# Antibody substitutions against a DUF2007 domain

A helical lysine, flanked by a leucine and a glutamate, marks the site this antibody Fv faces on its target, a DUF2007 domain-containing protein from Cytophagales. Nothing here has been assayed: structures and binding outcomes alike are computed predictions.

Target: MANWQSVFNSANPHQAAIVKDILEERELYPILVNKRDSNYHLGSYEVQVAPDHVIRALKIIEDEIKF

Starting antibody: VH: EVQLVESGGGLVQPGGSLRLSCAASGYTISDKIMHWVRQAPGKGLEWIGGINSKYGVTIFSPKFKGRFTISADTSKNTAYLQMNSLRAEDTAVYYCARDLSSDGFAYWGQGTLVTVSS VL: DIQMTQSPSSLSASVGDRVTITCRASSSSSDLSVHWYQQKPGKAPKLLIYSNDKLESGVPSRFSGSRSGTDFTLTISSLQPEDFATYYCQQDDIGFTFGQGTKVEIK

Predicted structure:
């Protein structure tokens, strides 16, 4: 089973969708995971990538994402 | 000027736990990924993991995942390394370091020594 | 994980010598980026070169970096007395992996 890693967390689903789209454009094959309901309104939307893509994704998020 | 100061090192017995702190000044820790790196006496540098405290994301070298956790308190501008189930091979100087817009570690603390010994 | 194999593990050189240190990555991509650090005994590492070939602020121009395929090179064009130290490469493509280090000693 692939050991996918969260690279972005937000309570705002629009932010997570934007991040996912940017990483998809860079061919990092992200997935969007909704973890809010499992914790009685706690948690966030996560964008996850495969292990080989984590560092590149984090660099893109640090350098290109401005919310 | 950017400064990083580690603290919390010391002598601990095998199986014990220790929390290290990295207090940052001259910038806001949520702006850059903060990393932990260690160096055993006479040995090379070993990356442990890092935190993006802006989005609550931690990453780890596979070697350290499970025993060590990384967290931050942005109100104190401080990152933490929680080390559990310590072993003799965890004896090292522990550094915190900050990247330069994801381009190498330009800022380092002076390090804090952790000694794991009976 | 990308392993970084650094060579040589140590070398002896005289002041004025040209010194070359190489790191080889176990795999490659166009995005692979390597950084170089200098470390003296009892001190934290100091960043010299970032992103393969960019000189960090305040670092003398005798230091340079280059890439050829999976080989990454740090060159000191004319070794100075203050350059005797241990040098590390680091990749940041898959994890943050350091080379084993190269100790540069005075002959």
């Amino acid at each position: 089973m692939a050991n996918w890693q969260s690279v972005f967390n937000s309570a705002n689903p629009h932010q997570a969708a934007i991040v996912k789209d940017i990483l998809e454009e860079r061919e990092l094959y992200p997935i969007l995971v909704n973890k809010r309901d499992s914790n009685y309104h706690l948690g966030s939307y996560e964008v996850q990538v495969a292990p080989d893509h984590v560092i590149r994704a984090l660099k893109i998020i640090e350098d290109e994402i401005k919310f | 000027e950017v400064q990083l100061v580690e603290s919390g090192g010391g002598l601990v017995q095998p199986g014990g736990s220790l929390r290290l702190s990295c207090a940052a000044s001259g910038y806001t820790i949520s702006d850059k990924i903060m990393h932990w790196v260690r160096q055993a006496p006479g040995k090379g540098l070993e990356w442990i993991g890092g935190i993006n405290s802006k989005y609550g994301v931690t990453i780890f070298s596979p070697k350290f995942k499970g025993r060590f956790t990384i967290s931050a308190d942005t109100s104190k501008n401080t990152a933490y390394l929680q080390m559990n189930s310590l072993r003799a091979e965890d004896t090292a100087v522990y550094y915190c370091a900050r990247d330069l817009s994801s381009d190498g570690f330009a800022y380092w603390g002076q390090g804090t020594l952790v000694t794991v010994s009976s | 994980d990308i392993q970084m194999t650094q060579s040589p593990s140590s070398l002896s050189a005289s002041v004025g010598d040209r010194v070359t240190i190489t790191c080889r990555a176990s795999s490659s991509s166009s995005d692979l980026s390597v950084h170089w650090y200098q470390q003296k005994p009892g001190k934290a590492p100091k960043l010299l070169i970032y992103s393969n070939d960019k000189l960090e602020s305040g670092v003398p121009s005798r230091f340079s970096g280059s890439r050829s395929g999976t080989d990454f090179t740090l060159t000191i064009s004319s070794l100075q007395p203050e350059d005797f130290a241990t040098y590390y490469c680091q990749q940041d493509d898959i994890g943050f992996t350091f080379g084993q280090g190269t100790k540069v000693e005075i002959k």

Numbering runs sequentially along each chain, not by an antibody scheme. The lysine, target Lys59, pairs with light-chain Asp92, while heavy-chain CDR-H2 lies along the target strand from Gln5 to Asn9. Each mutant is built on and compared with the template, the best design so far.

## Heavy-chain Ile33Phe/light-chain Asp31Glu

This mutant shows essentially unchanged predicted binding and is not kept. Heavy-chain Phe33 rests against target Leu58, which isoleucine only grazes. Light-chain Glu31 stays against target Arg56 but loses the salt bridge, so a gain and a loss may cancel.

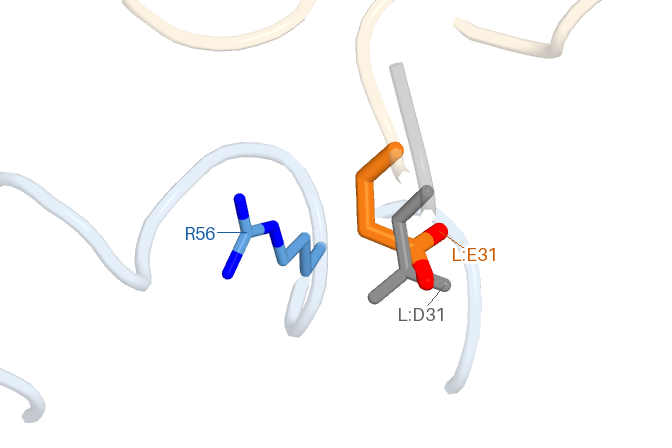
Light-chain Asp31Glu beside target Arg56, with the old side chain gray, the new one orange and the target blue. These views use one predicted model apiece and draw its polar contacts as dashes; some don't hold up in repeat predictions, and the text doesn't count them.

## Light-chain Asp31Tyr

In silico, Asp31Tyr should raise affinity, and it enters the template. This CDR-L1 tyrosine gives up the salt bridge to target Arg56 but still packs against it. An aromatic ring may suit arginine's flat, charged group.

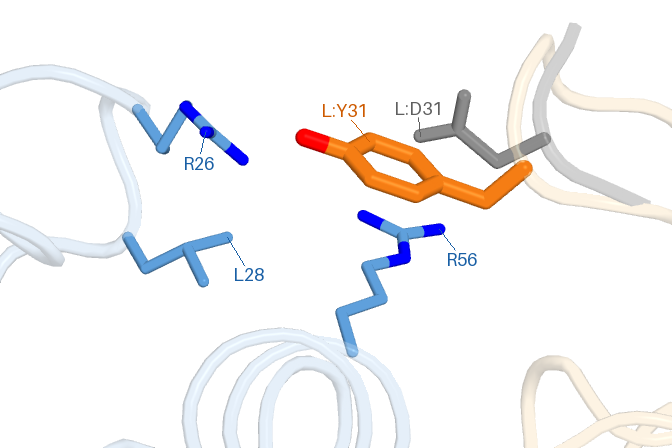
Light-chain Asp31Tyr with target Arg26, Leu28 and Arg56.

## Heavy-chain Ile33Val/Tyr55Asp/Ser101Glu

The thing to know about this trio is that it greatly weakens the modelled interaction. No reliable pose emerges. Aspartate puts charge where tyrosine covers hydrophobic target Phe8 and Ile61, but the other substitutions could also be responsible.

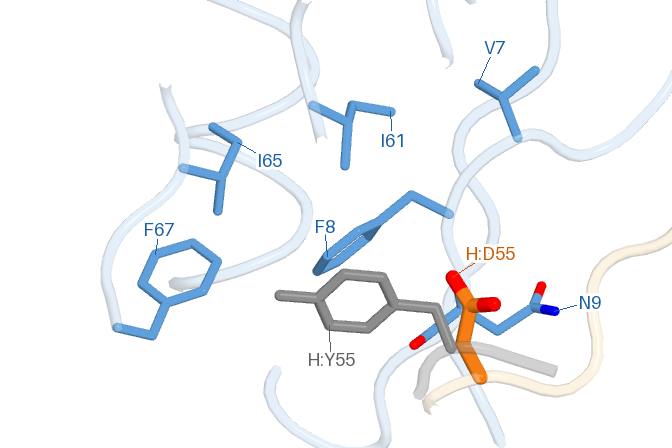
Heavy-chain Tyr55Asp, overlaid on the template's pose, near target Phe8 and Ile61.

## Heavy-chain Lys32Arg/Ile59Gln

As a variant of the template, Lys32Arg/Ile59Gln is a far weaker predicted binder and cannot be placed with confidence. Arginine preserves the charge facing target Glu62, so suspicion falls more on polar glutamine replacing the isoleucine against target Leu58.

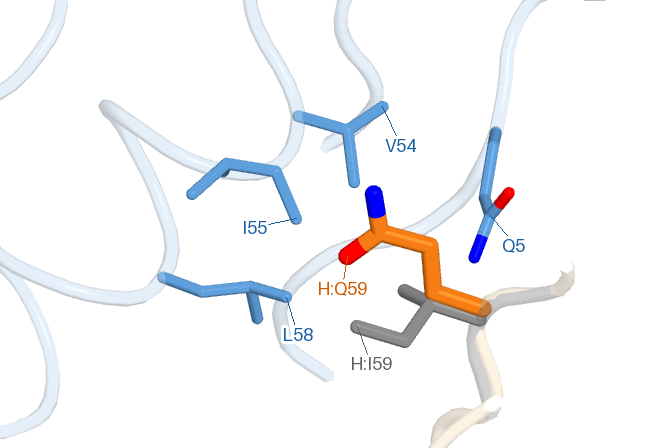
Heavy-chain Ile59Gln, overlaid on the template's pose, near target Gln5 and Leu58.

## Heavy-chain Asp99Glu/Ser101Gly/light-chain Ile94Leu

If we introduce these three, we can expect much looser binding. Heavy-chain Glu99 still faces the like charge of target Glu62, and light-chain Leu94 still meets target Asp52. However, the pose shifts, costing light-chain Asp92 its backbone hydrogen bond to target Lys59 and light-chain Asp93 its salt bridge to target Arg56.

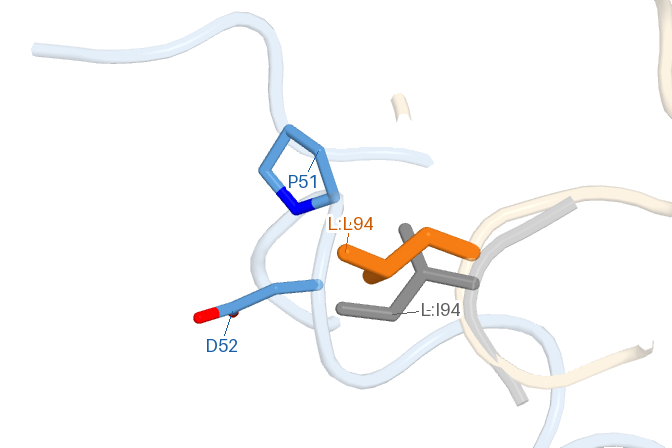
Light-chain Ile94Leu with target Pro51 and Asp52.

## Heavy-chain Gly56Ile/Ser101Pro

This mutant shows poorer predicted binding. Heavy-chain Ile56 loses glycine's backbone hydrogen bond to target Asn9, while Pro101, like the serine before it, only brushes the target helix. The lost bond is a plausible cause, though proline may also constrain CDR-H3.

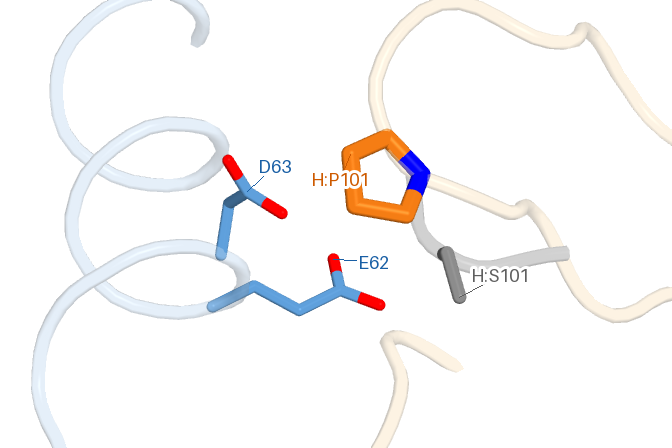
Heavy-chain Ser101Pro with target Glu62 and Asp63.

## Heavy-chain Ile33Val

In silico, Ile33Val alone should sharply lower affinity, leaving no trustworthy pose. The isoleucine only grazes target Leu58 and Glu62, so contacts do not explain this. The substitution could, however, account for the earlier loss with heavy-chain Ile33Val/Tyr55Asp/Ser101Glu.

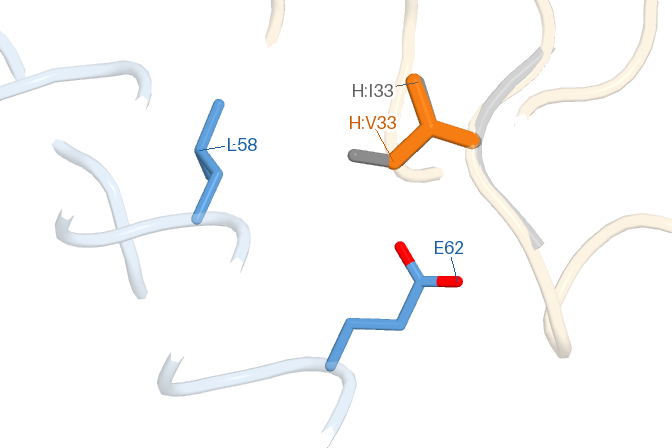
Heavy-chain Ile33Val, overlaid on the template's pose, near target Leu58 and Glu62.

## Heavy-chain Val57Leu/light-chain Ser29Ala/Asp93Leu

The point about this combination is that it severely weakens the computed interaction. Its pose is uncertain. Heavy-chain Val57 fits against target Ser6, Val7 and Phe8, where leucine may be too large, and replacing light-chain Asp93 removes the charge paired with target Arg56.

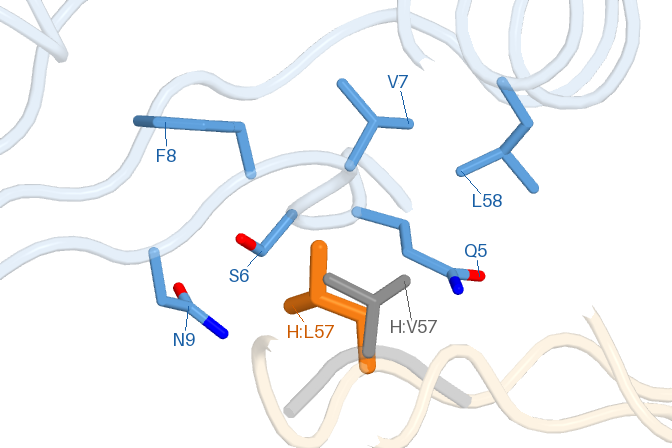
Heavy-chain Val57Leu, overlaid on the template's pose, near target Ser6, Val7 and Phe8.

## Heavy-chain Gly56Thr/light-chain Ser33Asp

Beside the template, this mutant is predicted to bind about equally well and is not kept. Heavy-chain Thr56 retains the backbone hydrogen bond to target Asn9, so that bond does not require glycine. Light-chain Asp33 loses only a marginal contact with target Lys59.

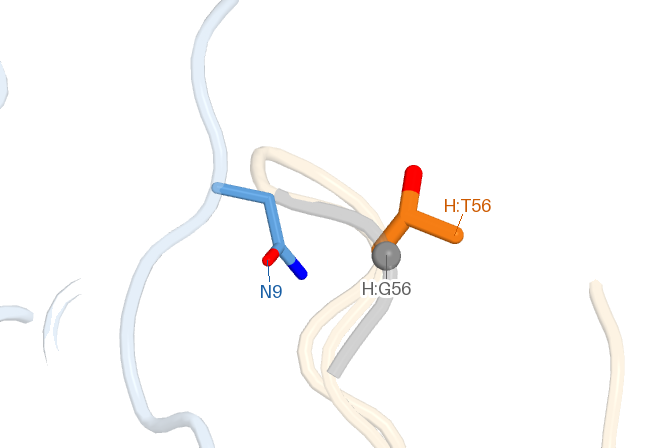
Heavy-chain Gly56Thr with target Asn9.

## Heavy-chain Tyr55Ala

If we introduce Tyr55Ala, we can expect looser binding. Alanine still touches target Phe8 and bonds to the backbone of target Asn9, but no longer reaches target Ile61. Heavy-chain Thr58 also loses its hydrogen bond to target Gln5. New contacts from heavy-chain Lys32 and Lys54 apparently cannot compensate.

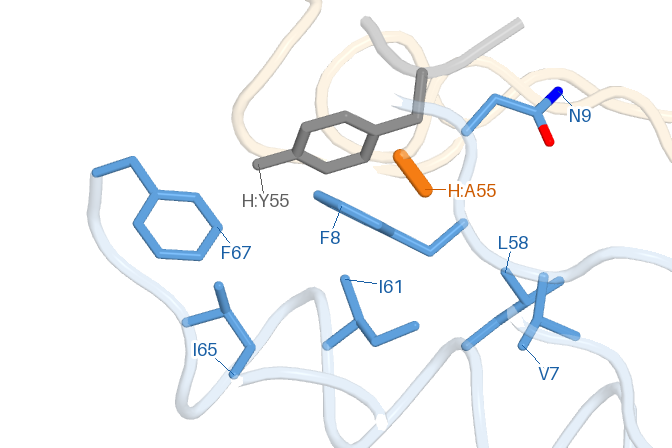
Heavy-chain Tyr55Ala with target Phe8, Asn9 and Ile61.

## Heavy-chain Tyr55Thr/light-chain Ser33Arg/Gly95Val

This mutant shows far poorer predicted binding, with no dependable pose. It removes the ring against target Phe8 and Ile61, puts positive charge near target Lys59 and adds bulk near target Ile55. Any of these could contribute.

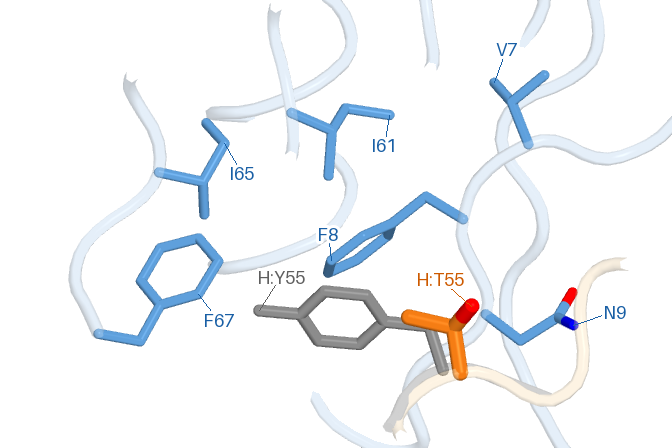
Heavy-chain Tyr55Thr, overlaid on the template's pose, near target Phe8 and Ile61.

## Heavy-chain Tyr55Glu/Ile59Ser/light-chain Ser29Asp

In silico, these substitutions should lower affinity steeply. The antibody cannot be placed reliably, perhaps because both heavy-chain changes offer polar groups to the hydrophobic patch of target Phe8, Leu58 and Ile61.

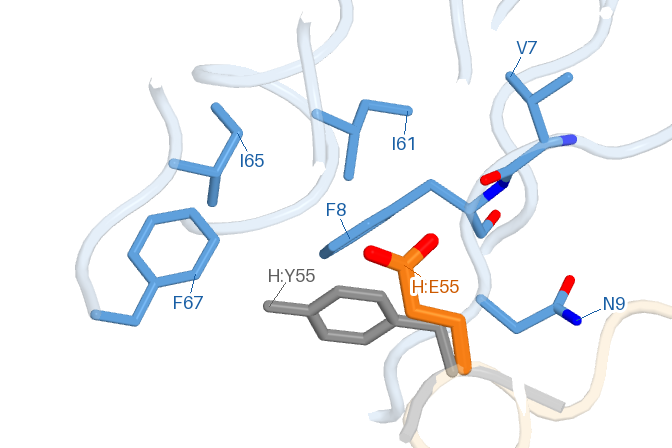
Heavy-chain Tyr55Glu, overlaid on the template's pose, near target Phe8 and Ile61.

## Light-chain Asp92Ala

The thing to know about Asp92Ala is that it alone greatly weakens the predicted interaction. The CDR-L3 aspartate holds target Lys59 through packing, a salt bridge and a backbone hydrogen bond. Alanine loses them all and merely brushes target Ile55, suggesting that this charge pair is an anchor.

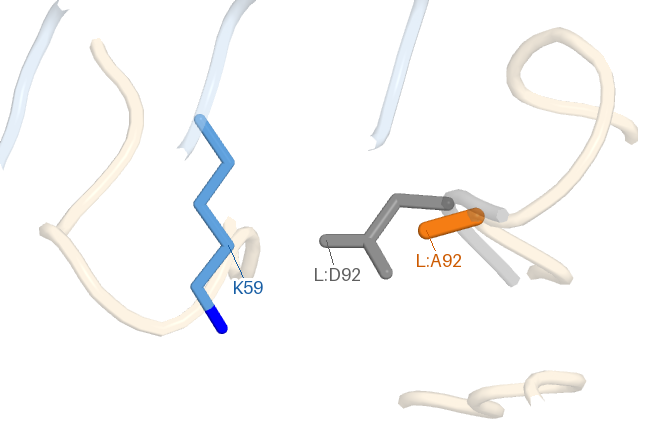
Light-chain Asp92Ala with target Lys59.

## Heavy-chain Asn52Phe/Tyr55Phe

As a variant of the template, Asn52Phe/Tyr55Phe is a stronger predicted binder, and both substitutions carry forward. Heavy-chain Phe52 lies against target Ile61 and Glu62, where asparagine has no steady contact. Heavy-chain Phe55 keeps tyrosine's contacts with target Phe8, Asn9 and Ile61, and heavy-chain Ile33 now engages target Glu62. The added packing probably helps, though neither substitution is tested alone.

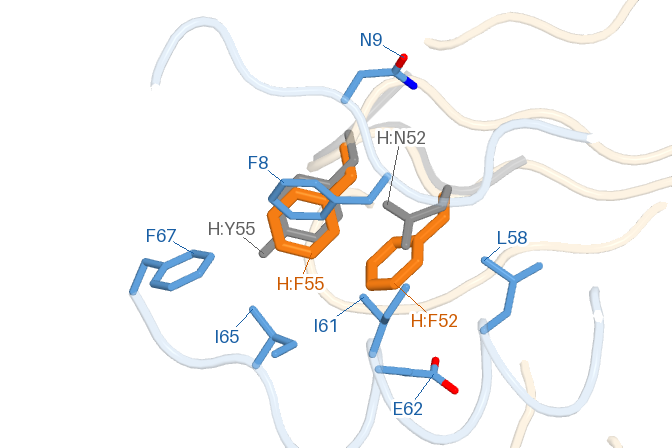
Heavy-chain Asn52Phe/Tyr55Phe with target Phe8, Asn9, Ile61 and Glu62.

## Heavy-chain Phe55Leu/Asp103Tyr

With Phe55Leu/Asp103Tyr introduced, we can expect much looser binding. Heavy-chain Leu55 meets target Val7 and Phe8 but loses Ile61 and the bonds to Asn9; heavy-chain Phe52 also leaves target Ile61. The new tyrosine finds no stable partner. Hydrophobicity alone may be insufficient at heavy-chain position 55.

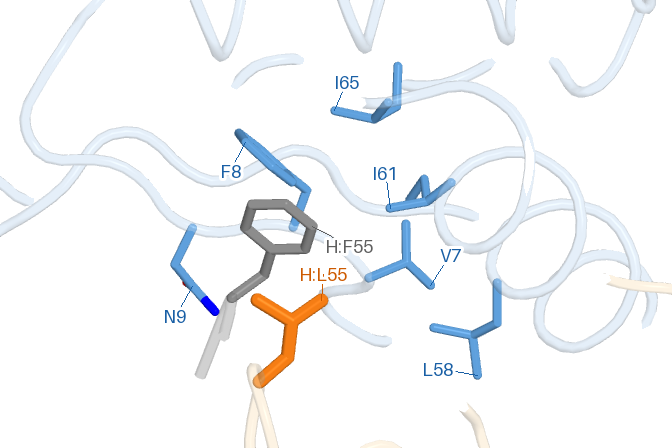
Heavy-chain Phe55Leu with target Val7, Phe8 and Ile61.

## Heavy-chain Lys32Arg/Gly56Ser/light-chain Phe96Tyr

This mutant shows better predicted binding and becomes the template. Heavy-chain Arg32 forms salt bridges to target Glu62 and Asp63, whereas the previous template's lysine only leans on Glu62. Heavy-chain Ser56 keeps the bond to target Asn9, and light-chain Tyr96 stays against target Ile55. Arginine's reach is a plausible but unisolated explanation.

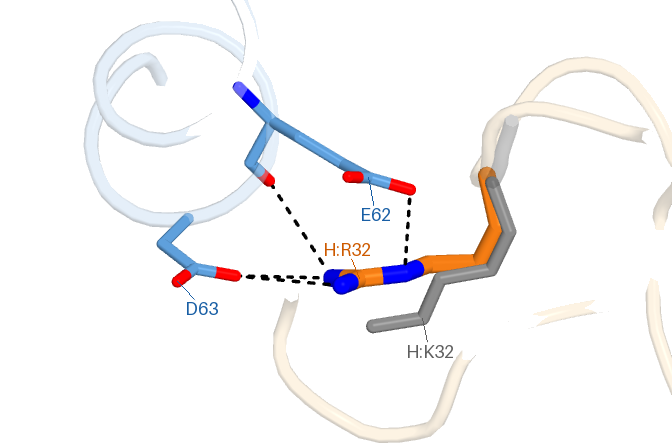
Heavy-chain Lys32Arg with target Glu62 and Asp63.

## Heavy-chain Ile33Pro/Phe55Asn/light-chain Tyr96Phe

In silico, this combination should greatly lower affinity, so the template stands. Heavy-chain Pro33, lacking an amide hydrogen, loses the backbone bond to target Glu62, along with contact with target Leu58. Heavy-chain Asn55 bonds to the strand but abandons target Phe8 and Ile61. The pose shifts, although light-chain Phe96 still meets target Ile55.

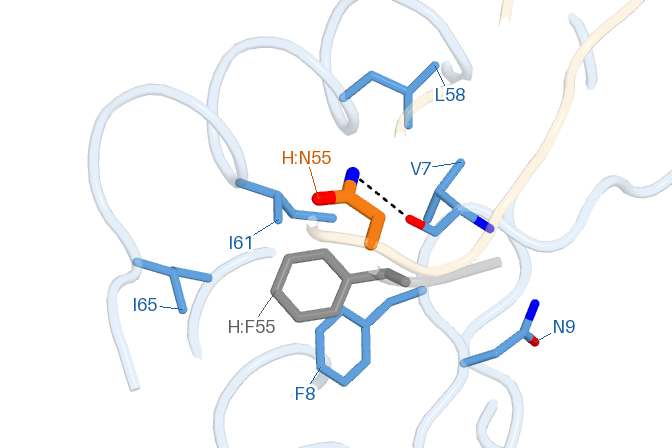
Heavy-chain Phe55Asn with target Val7, Phe8, Asn9 and Ile61.

## What this target wants

The best design combines heavy-chain Lys32Arg/Asn52Phe/Tyr55Phe/Gly56Ser with light-chain Asp31Tyr/Phe96Tyr. It is predicted to bind far better than the starting antibody, with a confidently modelled interface.

Final antibody: VH: EVQLVESGGGLVQPGGSLRLSCAASGYTISDRIMHWVRQAPGKGLEWIGGIFSKFSVTIFSPKFKGRFTISADTSKNTAYLQMNSLRAEDTAVYYCARDLSSDGFAYWGQGTLVTVSS VL: DIQMTQSPSSLSASVGDRVTITCRASSSSSYLSVHWYQQKPGKAPKLLIYSNDKLESGVPSRFSGSRSGTDFTLTISSLQPEDFATYYCQQDDIGYTFGQGTKVEIK

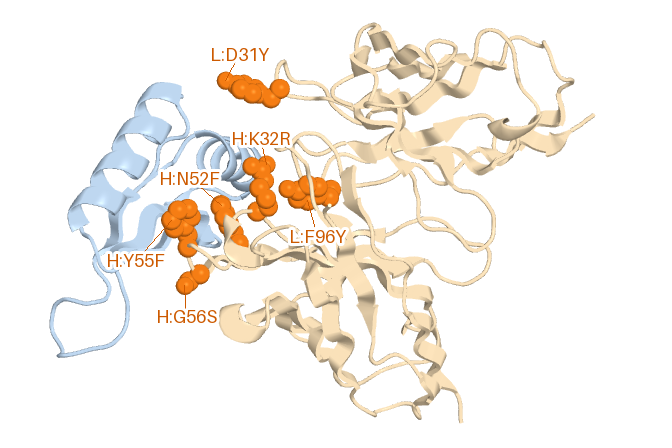
The final complex, with the target pale blue, the antibody pale orange and side chains that differ from the start as orange spheres.

The predictions favor hydrophobic cover over target Phe8, Leu58 and Ile61: aromatic rings at heavy-chain positions 52 and 55, and isoleucines at 33 and 59. Along the target strand, they favor heavy-chain Val57 and a residue at heavy-chain 56 that preserves the backbone bond to target Asn9, as glycine, serine and threonine do.

Around that core, they favor complementary charges: light-chain Asp92 for target Lys59, light-chain Asp93 alongside the ring of Tyr31 for target Arg56, and heavy-chain Arg32 for target Glu62 and Asp63. Target Ile55 accepts phenylalanine or tyrosine at light-chain 96.

The clearest predicted liabilities, each tested alone, are light-chain Asp92Ala, heavy-chain Ile33Val and, less severely, heavy-chain Tyr55Ala. Nonaromatic replacements at heavy-chain 55 generally, and polar ones at heavy-chain 59, also look worth avoiding, though most of that evidence comes from combined substitutions.